Redesigning a minibinder against a nuclease

The target was a nuclease, or possibly one domain of it: MEKDIERWLGNQLKNLGCIYMKFVSPGNDGVPDRIIILPGGLVVFAELKGKKGRLRPNQRVQIERMRKLGASVSVVTGKLGATLFVDDIRRAIHELSSTRISKDSNSKNH

The starting binder was a helical miniprotein of 69 residues: MKEEFRKELLEALEFYKETSEPSELFQVVENYSDDKELEEKINQFIDLFKRLPSLSKEEFIEEMEKIIQ

The predicted pose of the binder on its target:
Amino acid sequence: MEKDIERWLGNQLKNLGCIYMKFVSPGNDGVPDRIIILPGGLVVFAELKGKKGRLRPNQRVQIERMRKLGASVSVVTGKLGATLFVDDIRRAIHELSSTRISKDSNSKNH
Amino acid sequence: MKEEFRKELLEALEFYKETSEPSELFQVVENYSDDKELEEKINQFIDLFKRLPSLSKEEFIEEMEKIIQ
């Protein structure tokens, strides 16, 4: 992924209140490039691809394994992909906020 | 629509059908976004992609195929 698109993506996620970090797991091939922690505690992984980037076989295997366990893993390709990914994260944050409001109301009943 | 664009879209759509992963469709549309002869089609695809979260997989595929035709 181009450096300016990657920087823009990181800035958008930080502006939404996310933690956005490089993800590294020594000894585990094909892990996604980034880990994102949303307000509300949801964790999302992202694999960043440039214009002609394709998932390598070990990346596909690892992403499939993670998705099978219920982990949220997105493949983010190019400027359009990054824009749509930010929109997905924004929507997820809104849904988590709605759930948290309901949960807080239930807690106050004690 | 240009034949090479159509071919790449159909390949990316097949990948989406198999995997539910739309990122290759986004990349194909972005790769052709500077082509002024395709501007109207490109805008239709981008508007559809923005609606993807509100569509079922089948609805999205149907709308993709309508624009590709």
């Amino acid at each position: 992924m181009e450096k300016d698109i990657e920087r823009w993506l990181g800035n958008q996620l930080k502006n939404l209140g996310c933690i956005y970090m490089k993800f590294v797991s020594p000894g585990n091939d094909g892990v996604p490039d980034r880990i994102i922690i949303l307000p509300g505690g949801l964790v999302v992984f992202a694999e960043l691809k440039g214009k002609k980037g394709r998932l390598r076989p070990n990346q596909r295997v690892q992403i499939e394994r993670m998705r099978k366990l219920g982990a949220s893993v997105s493949v983010v390709t190019g400027k359009l992909g990054a824009t749509l990914f930010v929109d997905d994260i924004r929507r997820a944050i809104h849904e988590l906020s709605s759930t948290r409001i309901s949960k807080d109301s239930n807690s106050k009943n004690h | 629509m240009k034949e090479e664009f159509r071919k790449e879209l159909l390949e990316a759509l097949e990948f989406y059908k198999e995997t539910s992963e739309p990122s290759e469709l986004f990349q194909v549309v972005e790769n052709y976004s500077d082509d002024k002869e395709l501007e109207e089609k490109i805008n239709q695809f981008i508007d559809l992609f923005k609606r993807l979260p509100s569509l079922s997989k089948e609805e999205f595929i149907e709308e993709m195929e309508k624009i590709i035709q």

The site on the target included a loop from G50 to L55, a strand carrying V75 and T77, and, just past G78, a helix bearing K79, L80, G81, L84, D88 and R91. Target R60 and R67 lay on another helical stretch. All structures and effects on binding described here came from computer prediction, not from experiment. In each round, a script made one swap in the best design so far.

Round 1 tried S23Q in the binder's second helix. The starting design had no reliable placement on the target, so serine had no contacts to assign. Against that design, the variant lost on predicted affinity and was dropped. Its placement was also uncertain, leaving no structural explanation.

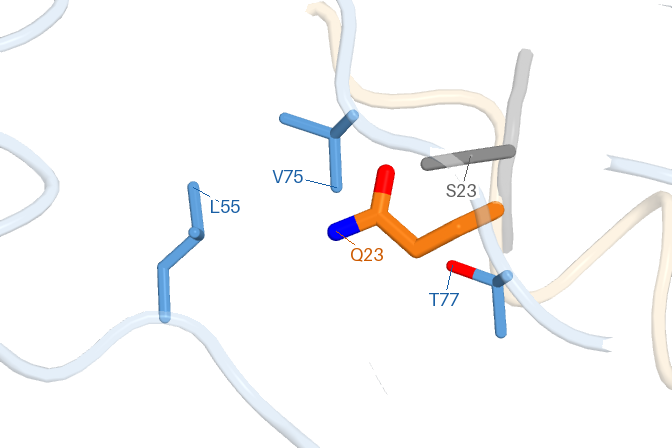
S23Q is shown with the old side chain in gray, the new one in orange, and target L55, V75 and T77 in blue. Dashes in these pictures mark polar contacts in a single prediction; only those that persist from model to model count as bonds in the text.

Round 2 made Q27W in the same helix, where glutamine's partners were likewise unknown. With tryptophan in place, the binder was predicted to roughly match the starting design, and the swap was not kept. W27 lay against target K51 and T77 and hydrogen-bonded to the K51 backbone, but these contacts brought no evident advantage.

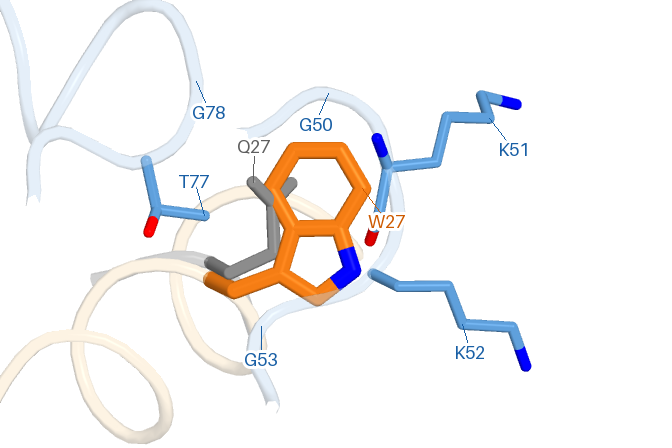
Q27W is shown with target G50 to G53, T77 and G78.

Round 3 moved to the binder's third helix with K50V, replacing a lysine that had no assignable contacts. The swap was a loss for predicted binding and was discarded. The variant found no dependable position on the target, so the cause remained unclear.

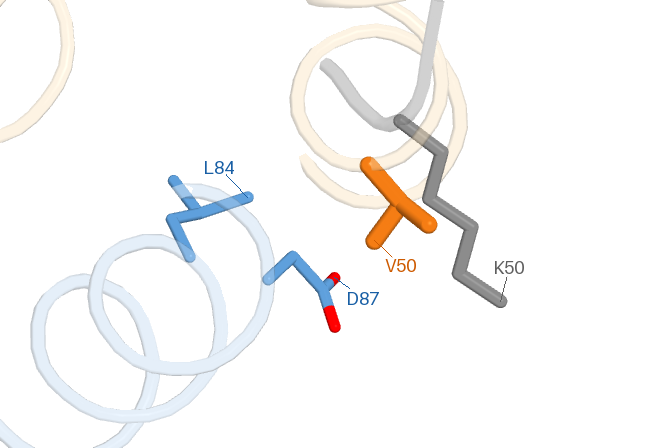
Binder swap K50V is shown with target L84 and D87.

Round 4 tried E30D in the second helix, shortening a glutamate whose partners were also undefined. The computed outcome was a large improvement, and this became the best design so far. D30 hydrogen-bonded to the backbone of target K79 and rested against L80. Those residues begin a helix, where exposed backbone NH groups often welcome a carboxylate. Aspartate, one methylene shorter than glutamate, probably held the same charge at a better distance and with less flexibility.

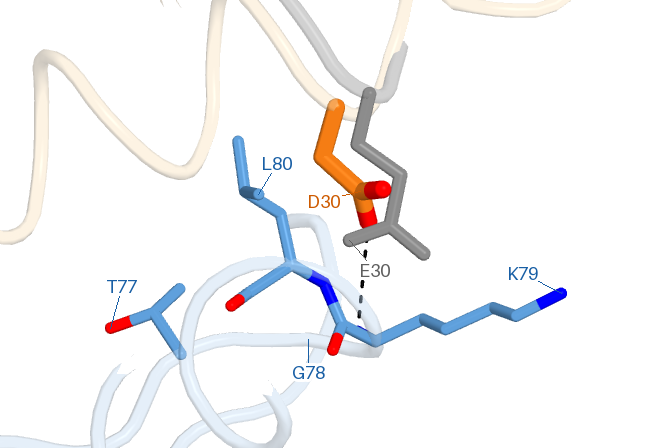
E30D is shown with target T77, G78, K79 and L80.

Round 5 made F26Y in the second helix, where phenylalanine leaned on target L84. The modelled interaction was essentially undisturbed, and F26 stayed. Tyrosine kept the L84 contact, suggesting that the ring did the work and the hydroxyl added little.

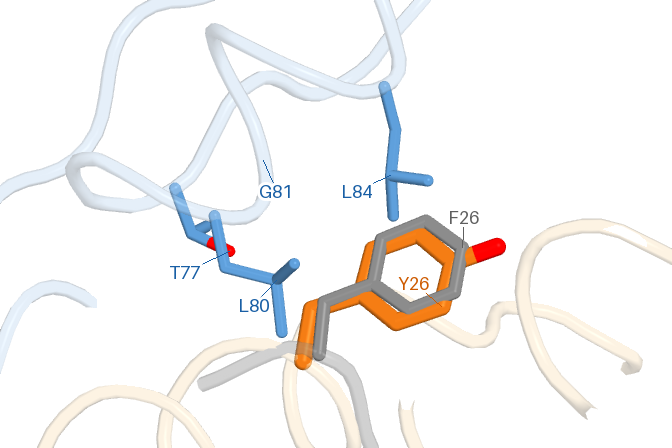
F26Y is shown with target T77, L80, G81 and L84.

Round 6 introduced E21Y in a binder loop, where glutamate formed a salt bridge with target R67 and touched V75. Relative to the best design so far, the swap was predicted to strongly disfavor complex formation, and it was dropped. The binder could no longer be placed with confidence. Tyrosine has no negative charge to offer arginine, so the swap plausibly removed an anchor.

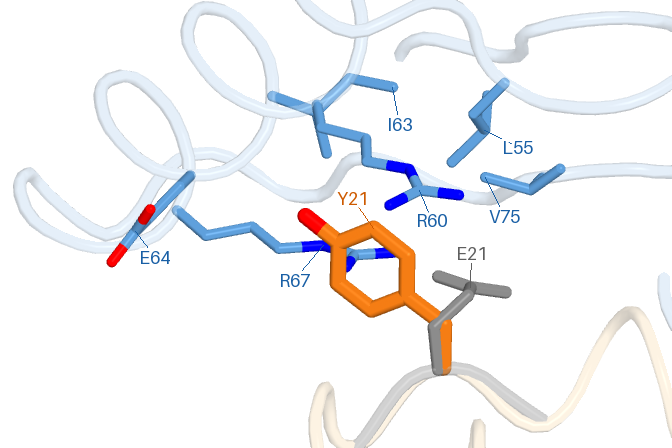
E21Y is shown laid onto the earlier design's pose, with target L55, R60, I63, E64, R67 and V75.

Round 7 tried D30Y, replacing the aspartate that met target L80 and the K79 backbone. The variant lost heavily on predicted affinity, so D30 remained. Y30 lay against target G50, K51, T77 and G78 instead, and the wider interface shifted. Binder N31 gained a hydrogen bond to the target K52 backbone, binder D34 a salt bridge with target K51, and binder Q27 a contact with target G53. Meanwhile, binder E21 and E24 lost their packing against target V75 and R54, respectively, and Q27 lost its bond to the target K51 backbone. The ring probably could not fill aspartate's role and forced a poorer arrangement.

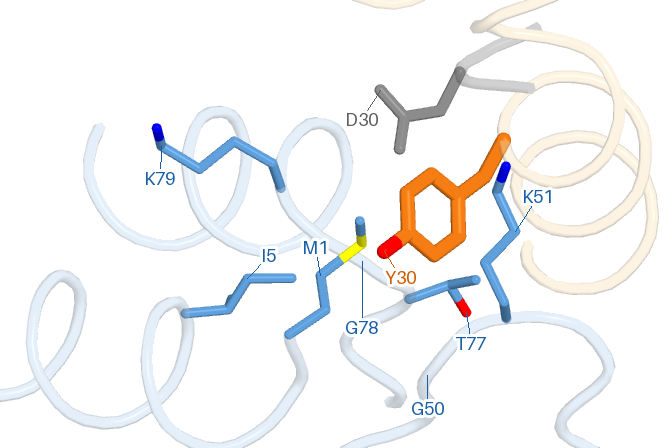
D30Y is shown with target residues including G50, K51, T77, G78 and K79.

Round 8 made I46M in the third helix, where isoleucine nestled against target L80. With methionine in place, the binder was predicted to fall far short of the best design so far, and the swap was rejected. No trustworthy placement emerged. Both side chains are hydrophobic, so isoleucine's stiffer, branched shape may have been what mattered.

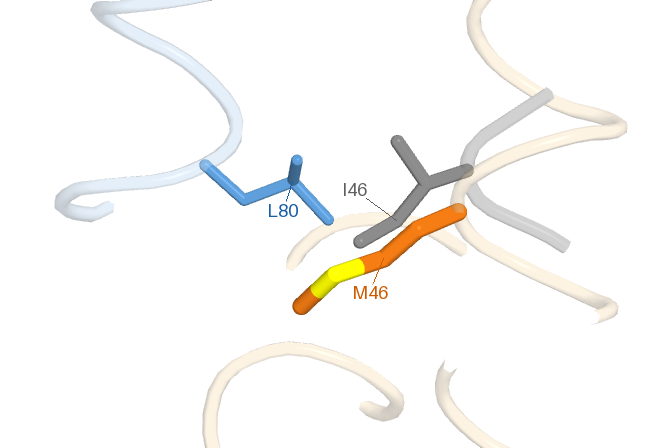
I46M is shown with target L80.

Round 9 tried P53I in the binder's third helix, where proline only grazed target D88 and R91. The swap was a large loss for computed binding and was not kept. Isoleucine merely brushed R91. Such faint contacts did not explain the result, although proline's restriction of the backbone may have helped shape the binder.

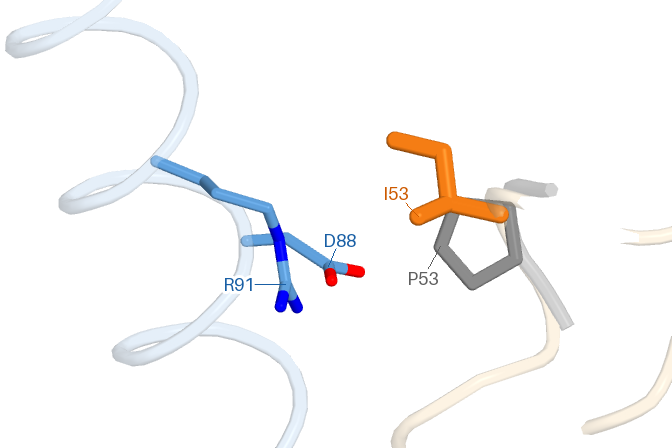
Binder swap P53I is shown with target D88 and R91.

Round 10 made S23A, at a serine that now sat against target V75. The prediction was a severe impairment, and serine stayed. A23 kept the V75 contact and made a backbone hydrogen bond to target T77, while neighboring binder E24 lost its packing against target R54. A small shift may have gained one contact at the expense of another, though this hardly accounted for the size of the effect.

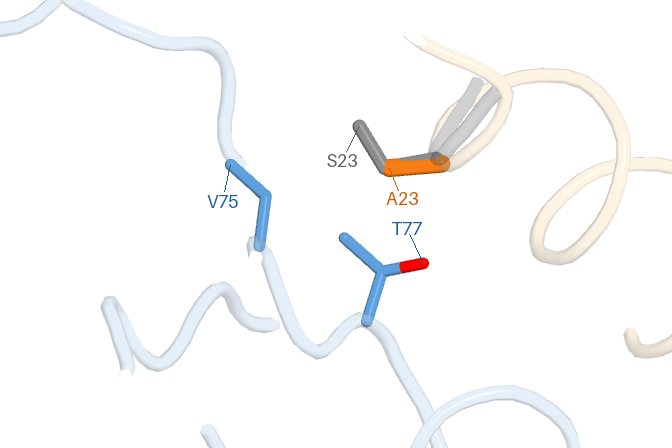
S23A is shown with target V75 and T77.

Round 11 tried D30S, again replacing the binder's link to target K79 and L80. The modelled interaction was badly undermined, and the swap was discarded. The binder had no well-defined position on the target. Serine can form hydrogen bonds, but it is shorter and uncharged. Taken with glutamate and tyrosine, it suggested that this position needed both aspartate's charge and its reach.

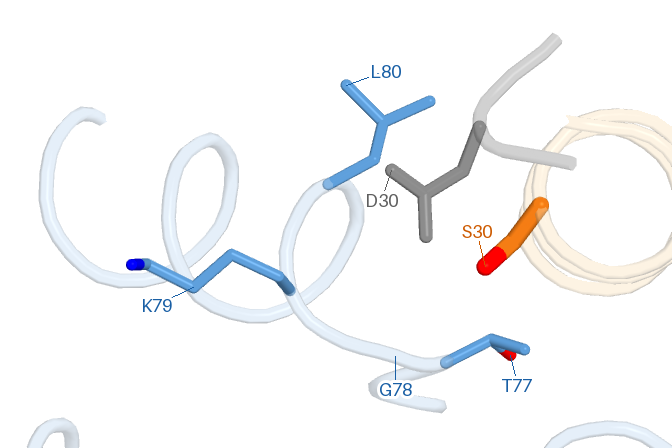
D30S is shown with target T77, G78, K79 and L80.

Round 12 made L25I in the second helix, at a leucine with no consistent target contact. Relative to the best design so far, the swap was expected to disfavor complex formation, and it was dropped. Isoleucine found no lasting partner either, but binder E24 lost its packing against target R54. Isoleucine branches close to the backbone and suits helices less well than leucine, so it may have disturbed its neighbor indirectly.

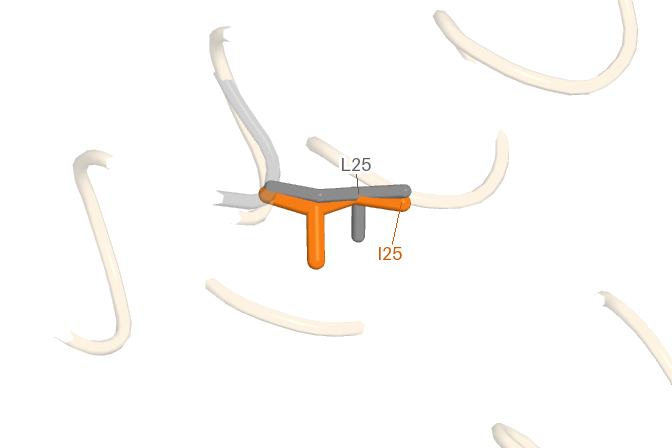
L25I is shown with no target residue close enough to be drawn.

Round 13 tried Q27Y. By now, glutamine touched target K51 and hydrogen-bonded to the backbone of target G50, K51 and G53. The variant lost by a wide margin on predicted affinity, and Q27 remained. Y27 lay against target K51, K52 and T77 and bonded to the K52 backbone instead. Glutamine's amide can both donate and accept hydrogen bonds, and probably fitted the loop in a way the ring could not. Tryptophan had tied in round 2, but against a design with no established network to lose.

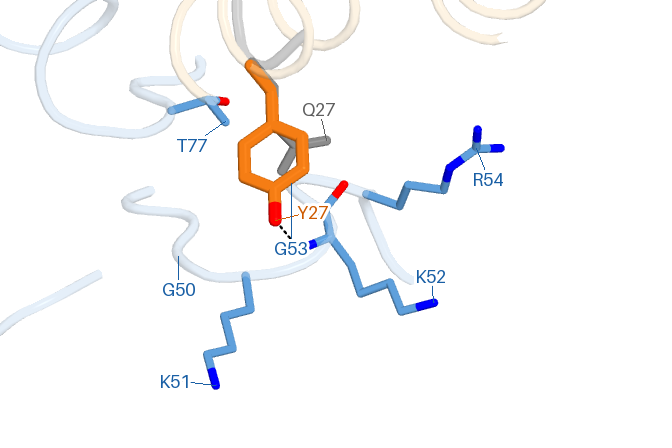
Q27Y is shown with target G50 to R54 and T77.

Round 14 made N31D in the second helix, where asparagine lightly touched target K51. With aspartate in place, the binder was predicted to greatly underperform the best design so far, and the swap was rejected. D31 still only skimmed K51 despite their opposite charges, and binder Q27 lost its bonds to the backbone of target G50, K51 and G53. A negative charge near the loop's carbonyl oxygens may have unsettled that network.

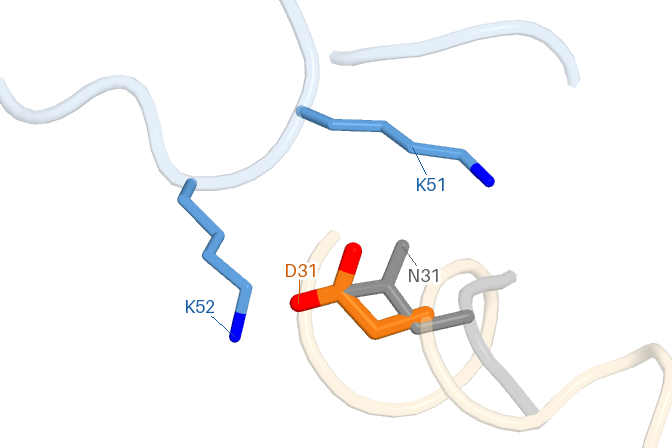
N31D is shown with target K51 and K52.

Round 15 tried E24Y in the second helix, where glutamate lay along target R54 and formed a salt bridge with it. The swap was a gain for predicted binding and was carried forward alongside D30. Y24 gave up the salt bridge but still pressed against R54, and it hydrogen-bonded to the target L55 backbone. Binder F26 also gained contact with target G81, and binder Q27 with target K52. An aromatic ring offers arginine a broad surface, and this, with the new bond, probably outweighed the lost charge pair.

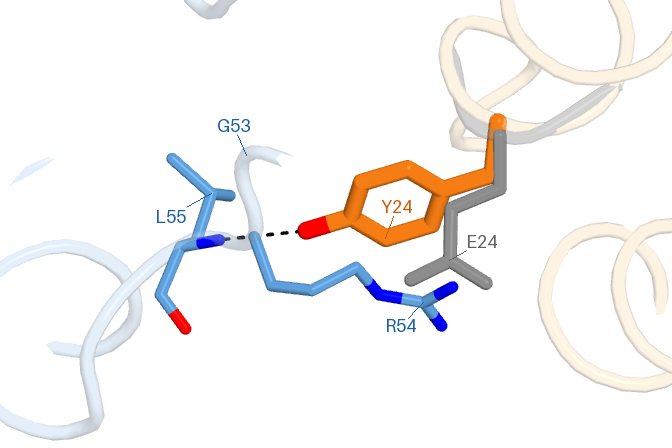
E24Y is shown with target G53, R54 and L55.

Round 16 made S23A in the design carrying Y24, where serine touched target V75 and its backbone hydrogen-bonded to target T77. The computed outcome was an improvement, and the swap was kept. A23 preserved both contacts. Binder P53 settled against target R91, while binder Q27 lost its contact with target K52. The same swap had done badly in round 10, and the two backgrounds differed only at position 24. Tyrosine perhaps held target R54 where glutamate had slipped, letting the binder profit from alanine's helix preference and its nonpolar methyl beside V75.

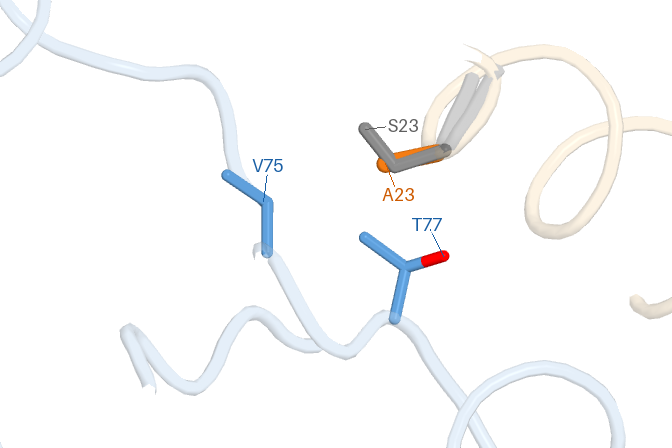
S23A is shown with target V75 and T77.

The best design overall carried S23A, E24Y and E30D, and was predicted to bind far better than the start, with a confidently modelled interface: MKEEFRKELLEALEFYKETSEPAYLFQVVDNYSDDKELEEKINQFIDLFKRLPSLSKEEFIEEMEKIIQ

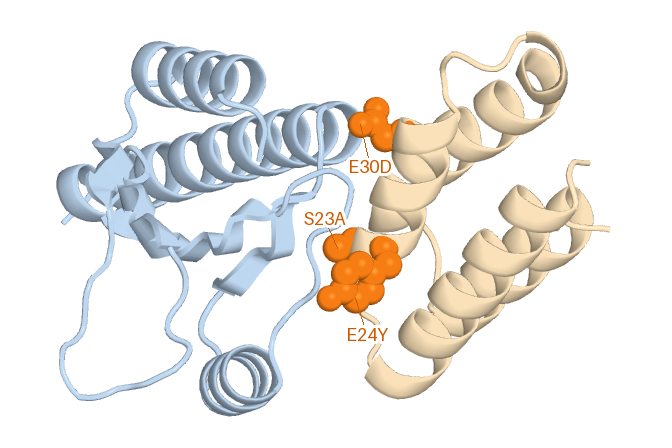
The whole final complex is shown with the target in pale blue, the binder in pale orange, and the side chains that differ from the start as orange spheres.

The predictions favored a binder whose second helix satisfied the target's exposed backbone. That meant aspartate at binder position 30 for the helix start at target K79 and L80, glutamine at 27 and neutral asparagine at 31 for the target loop around K51, and tyrosine at 24 for target R54 and L55. Binder position 23, beside target V75 and T77, suited a small residue, with alanine preferred only once Y24 was present.

Around these, the favored design paired binder E21 with target R67 and covered the hydrophobic patch at target L80 and L84 with binder F26, V29, I46 and F49, with tyrosine also tolerated at 26. Binder P53 met target R91, and binder F15 met target R60. F15, V29 and F49 were never swapped, so their importance was untested.

The predictions argued against changing the length or charge of binder D30, replacing E21 or Q27 with tyrosine, and putting an acid at position 31. They also disfavored replacing binder P53 with isoleucine, and even the mild-looking I46M and L25I. Although the site was rich in lysine and arginine, negative charge was favored only in particular places, and elsewhere shape and backbone hydrogen bonding appeared to count for more.